The nanobody covered a largely helical patch on a surface antigen domain-containing protein from Cupriavidus, where hydrophobic side chains lay among charged ones, and reached over to an acidic loop. All structures and binding changes here were computed by a model that judged predicted interfaces, and none was measured.

The target sequence, possibly one domain of the protein: MRQIRSRHARVALLVLVMATAPAHAYFDYFLNGTVIGTLRKDEVPQYIHLYKDALANVPDGGTVPVQFPAVDRRPAITGTLTLERSRMEQGHKCRRVRSDLAQAGRKERWAGWFCQTPDGDWKRQTAKR

The starting nanobody, numbered sequentially rather than by an antibody scheme: QVQLAETGGGLVQPGGARTLSCAASESILSFSATGWYRQAPGKPRELVAEITSKGKLTYGDSLKGRFTISRDNAANTVNLQMNNLAPEDTALYYCNANRLIGGWIREYWGQGTQVTVSS

Structure prediction before any mutation:
């Protein structure tokens, strides 16, 4: 586990120290503090289809928009998916995707490698450069 | 540890009908969406039908209105009714589910059930 992410989690823990809540309350807050974590249930499959369509069809260097309108108390989510580069690994095509999202002034970036399975699906790699 | 189990595959005559069922090891309402994909030999996997936890339906473009997805909450299954089957519907049919949990998107797949349409 990389140390950089643990320092940010430690800062969030200090904010919660005043509560006598169970230990799980801190981890729930940390895990639920992402822009992606505010997707409504019906938006989750839309986002999955969006990034899988992008992985299949958008050339390296290309971008696609991400847009989910504001709904109830959830502010709008905007941003882009960028297909940064591709490589072949053991006969499978792999692509690096970067997500840049914004929500009510909050910005969030994620990047990762996805490799195509023999059935044409895309699976995220858990440990890659 | 989510497990999805497909049943209902087999050999079907052209023009026939068949219902596939997917049983989940957790409540299907815990997923954001549950659905069916298929893969014919030499082709990429394609969406057949998907139903969200709120009941919104999505169908793949190639189905021509012949397939219906439904959810049975009491049986904890997601069912695909296939009508007027043709040889191009021959494929391995997979159950799929997804959800957002702990800030992460998770996807789950069954092992698949074969549907073969022959004269």

The first mutant, S53->R in CDR2, was predicted to weaken binding. Serine had rested against target K41, and with arginine the complex could not be modelled reliably. A long cationic side chain was probably a poor neighbour for that lysine.

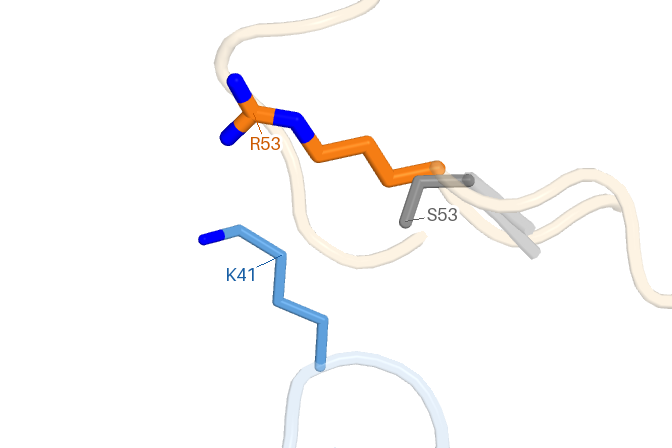
S53->R beside target K41, with the old side chain gray, the new one orange and target residues blue. Here and below, any dashes link polar atoms that lie close in one sampled model; only those that persist from model to model count as bonds in the text.

With L100->S in CDR3, predicted affinity fell below that of the starting design. Leucine had covered target I36 and G37, whereas the mutant had no dependable pose. Small, polar serine likely gave up useful hydrophobic contact.

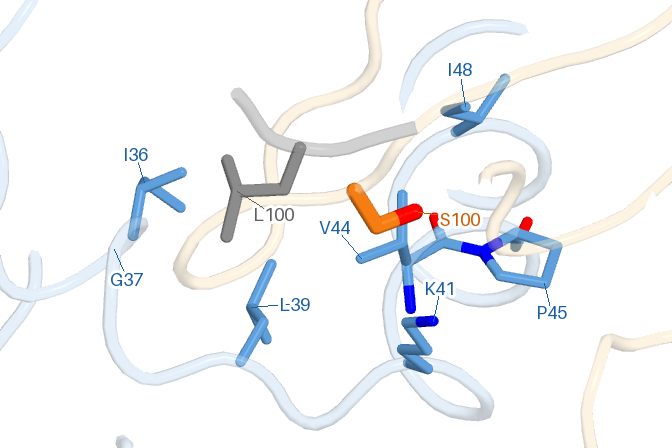
L100->S laid onto the earlier pose, with target residues including I36, G37 and V44.

K54->Q+W104->F made the modelled interaction stronger and became the current lead. In CDR2, lysine had sat near the like-charged target R40, while glutamine grazed target D42. In CDR3, tryptophan had brushed target L31 and R124, while phenylalanine made no lasting contact. Relief of repulsion was plausible, but neither substitution was tested alone.

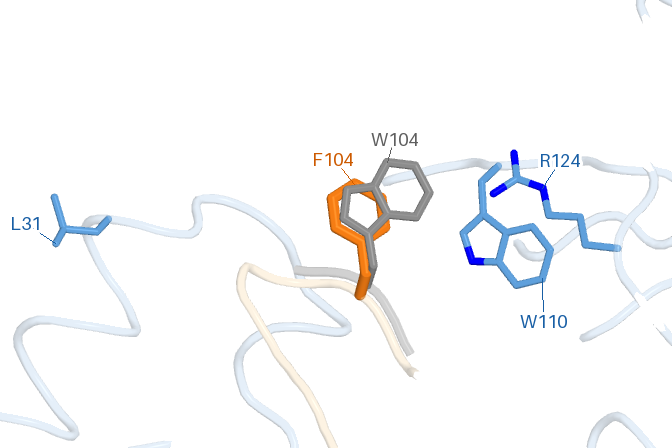
W104->F with target L31, W110 and R124.

Adding S53->G was predicted to stabilize the complex, and it was carried forward. Both residues only skimmed target K41, but binder Q54 and K56 now settled against target D42, while framework R45 lost its packing on target D119. Given the arginine result, a small, flexible residue here may have helped CDR2 seat itself.

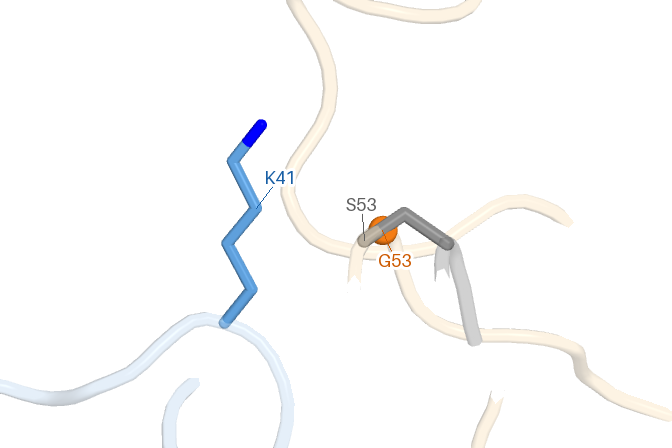
S53->G next to target K41.

G55->L in CDR2 was expected to give a much weaker binder than the current lead. Glycine had no steady target contact and the mutant could not be placed with confidence, so contacts offered no explanation. The loop may have needed a backbone shape that glycine adopts easily.

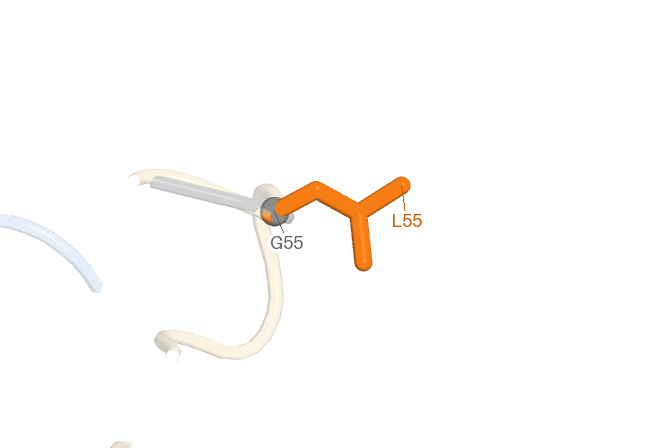
G55->L laid onto the earlier pose, with no target residue close enough to draw.

Predicted affinity dropped sharply with T52->N in CDR2. Threonine had both hydrogen-bonded to target D42 and packed against it, and asparagine yielded no trustworthy pose. Asparagine can also donate hydrogen bonds, so threonine's particular geometry probably mattered.

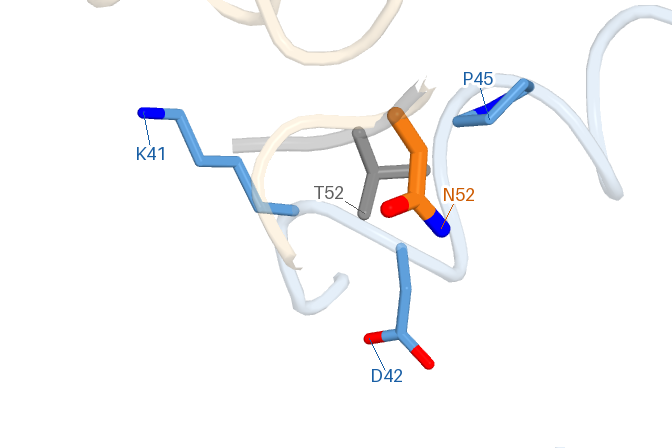
T52->N with target K41, D42 and P45.

L100->Y was predicted to destabilize the complex severely. In the current lead, leucine lay against target I36, G37 and V44, but no convincing arrangement emerged for tyrosine. Its rigid ring was probably too bulky for this spot.

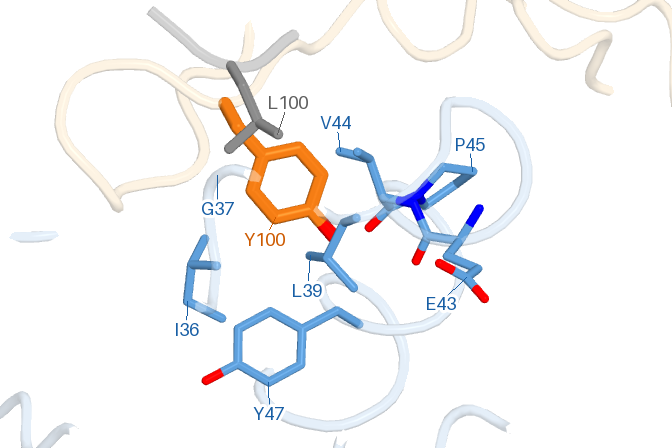
L100->Y laid onto the earlier pose, with target residues including I36, G37, V44 and Y47.

The modelled interaction got weaker with Q54->D. Glutamine had packed against target K41 and D42 and hydrogen-bonded to the latter's backbone, whereas aspartate set a negative charge beside that acidic residue. Binder K56 gained a salt bridge to target D42, but binder T52 lost its hydrogen bond there. Repulsion and the lost bond apparently outweighed the gain.

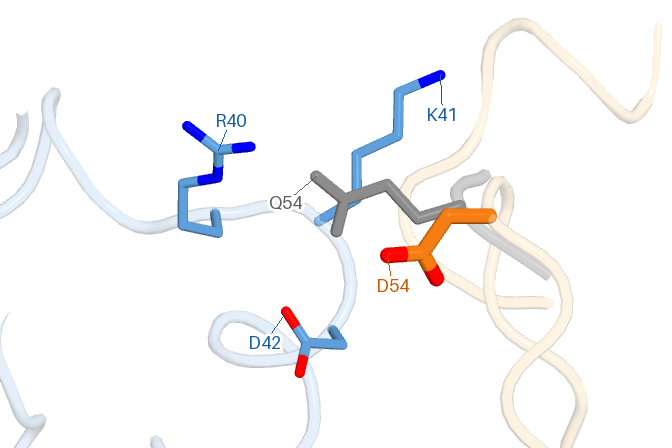
Q54->D with target R40, K41 and D42.

F104->Y lowered predicted affinity. Phenylalanine had only grazed target W110 in the current lead, while tyrosine leaned on target N32 and the pose shifted. Accommodating the extra hydroxyl may have compromised the fit elsewhere.

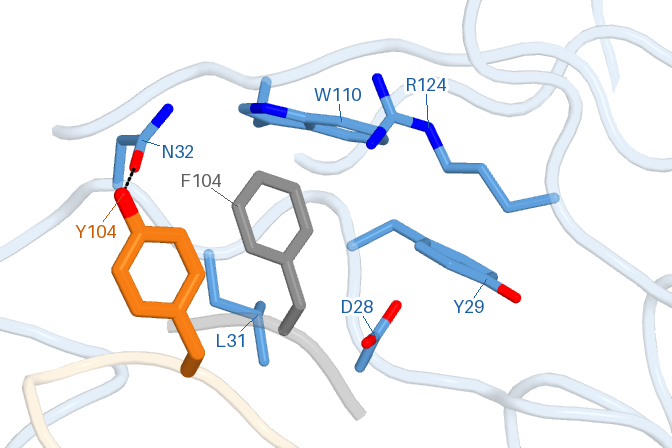
F104->Y with target residues including L31, N32, W110 and R124.

The CDR3 mutant N98->E was expected to be a far weaker binder. Asparagine had sat against target I48, and glutamate left the binding mode uncertain. A longer, charged side chain would likely be costly to bury against isoleucine.

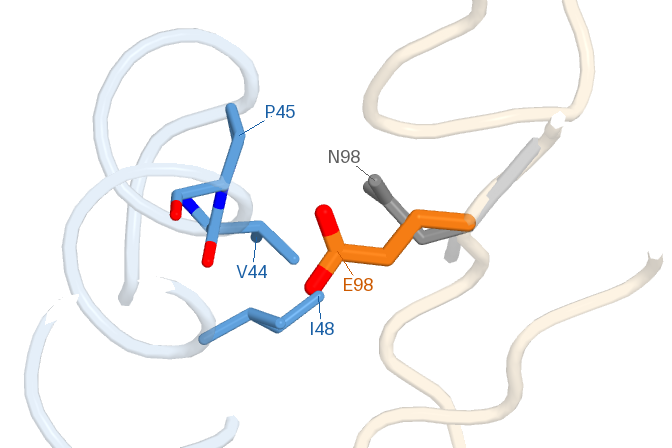
N98->E laid onto the earlier pose, with target V44, P45 and I48.

Predicted affinity rose with L100->V, which joined the current lead. Valine kept leucine's contacts with target I36 and V44 and gave up the one with G37. Alongside serine and tyrosine, this suggested that a compact aliphatic group suited the hydrophobic patch.

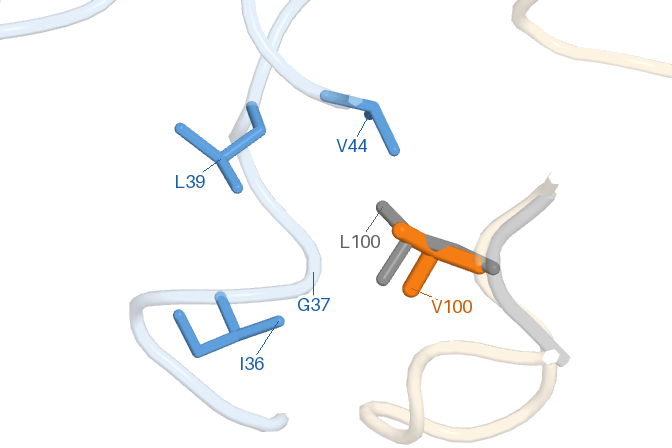
L100->V with target I36, G37, L39 and V44.

G102->K in CDR3 was predicted to weaken binding. Neither residue touched the target consistently, but the backbone hydrogen bond between framework R45 and target D119 disappeared. The effect seemed indirect, perhaps acting through loop shape.

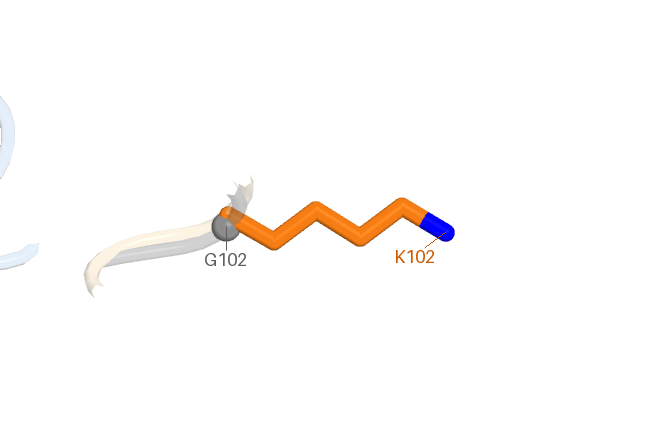
G102->K, with no target residue within drawing range.

With R106->G in CDR3, the modelled interaction became much weaker. Neither residue had a steady target partner, yet the pose moved. Binder F104 picked up target F114 and binder I105 picked up target V44, while binder L29, A33 and Q39 lost their respective contacts with target K41, P45 and D119. Arginine may have supported a CDR3 conformation that flexible glycine could not hold.

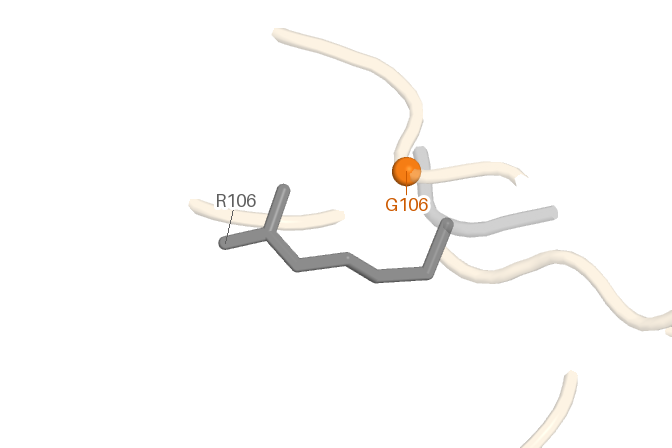
R106->G, with no target residue near enough to show.

V100->P sent predicted affinity steeply down. Valine had nestled against target I36 and V44, and proline gave no reliable model of the complex. Although also compact and nonpolar, proline restricts the backbone and lacks an amide hydrogen, which may have distorted CDR3.

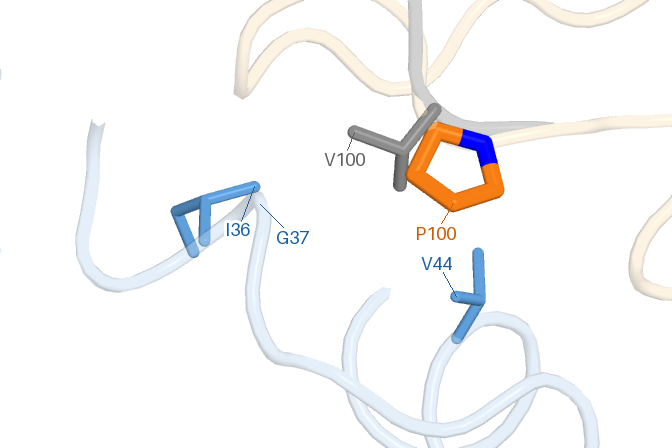
V100->P laid onto the earlier pose, with target I36, G37 and V44.

K56->T+R106->G was predicted to destabilize the complex greatly. Binder K56 had lain against target D42, whereas threonine found no stable contact, position 106 still had none, and the nanobody adopted a different pose. Since R106->G alone had already brought a large predicted loss, the role of K56->T remained unclear.

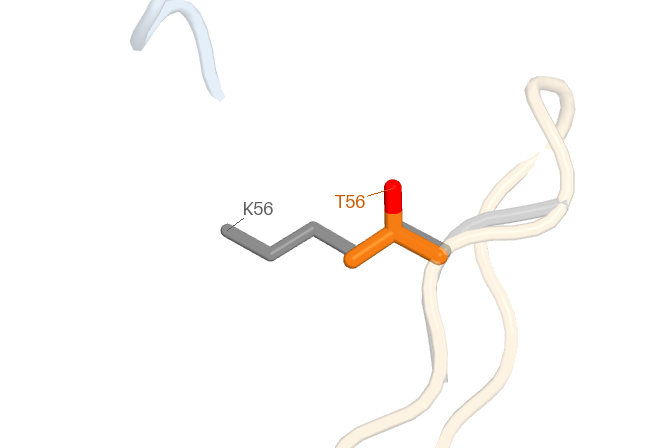
K56->T with the old binder laid onto the new pose and no target residue close enough to draw.

Q54->P left predicted affinity about the same, so the current lead kept glutamine. Proline preserved the packing against target K41 and D42 without glutamine's hydrogen bonds to their backbones. Together with the aspartate result, this suggested that an uncharged, close fit mattered more than those bonds.

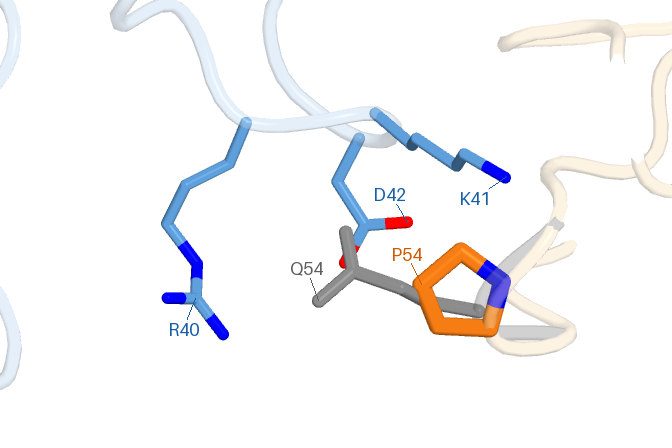
Q54->P with target R40, K41 and D42.

The CDR1 pair L29->F+S32->A was predicted to weaken binding substantially. Binder L29 had made a backbone hydrogen bond to target K41, and binder S32 had touched target K41 and V44. The mutant docked differently, with neither new residue steadily engaged. The effects of the two substitutions could not be separated.

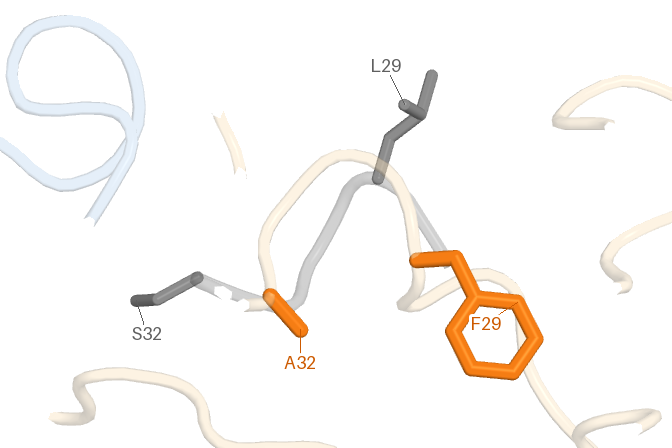
L29->F+S32->A with the old binder laid onto the new pose and no target residue near enough to show.

T52->L made the modelled interaction far weaker. Threonine had supplied packing and a hydrogen bond to target D42, while leucine produced no credible pose. As asparagine had fared similarly, the site seemed to call for both small size and a well-placed hydroxyl.

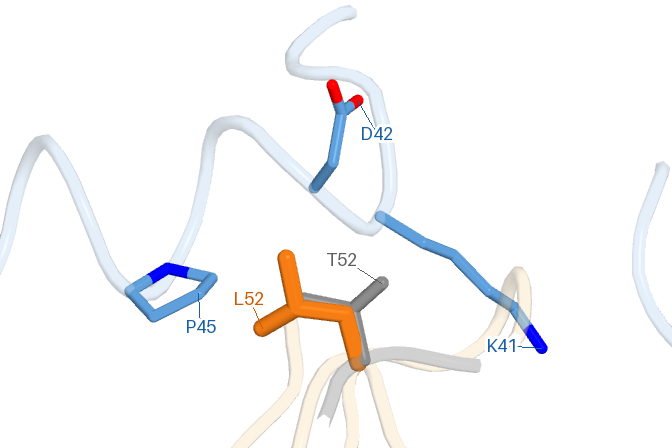
T52->L with target K41, D42 and P45.

The best design overall carried S53->G+K54->Q+L100->V+W104->F. It was expected to be a much stronger binder than the start, though its interface was predicted with only moderate confidence.

Its sequence: QVQLAETGGGLVQPGGARTLSCAASESILSFSATGWYRQAPGKPRELVAEITGQGKLTYGDSLKGRFTISRDNAANTVNLQMNNLAPEDTALYYCNANRVIGGFIREYWGQGTQVTVSS

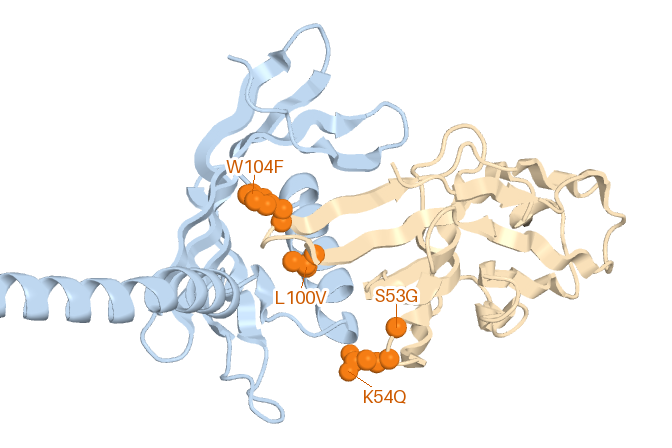
The final complex, with the target pale blue, the binder pale orange and side chains that differ from the start as orange spheres.

For this target, the predictions favored a CDR3 that covered target I36, V44, Y47 and I48 with uncharged side chains: compact valine at binder position 100, alongside binder I105 and N98. Around target K41 and D42, they favored a CDR2 with threonine at 52, glycine at 53 and 55, and neutral glutamine or proline at 54. Binder L29, S32 and A33 added contacts along the same helix. Salt bridges joined binder E107 to target K52 and framework R45 to target D119 and D121, although neither binder position was varied.

The predictions argued against serine, tyrosine or proline at binder position 100, acidic residues at 54 or 98, arginine at 53, larger side chains at 52 and tyrosine at 104. They also favored keeping the original CDR1, along with binder G55, G102 and R106, three residues that appeared to support the interface without steadily touching the target.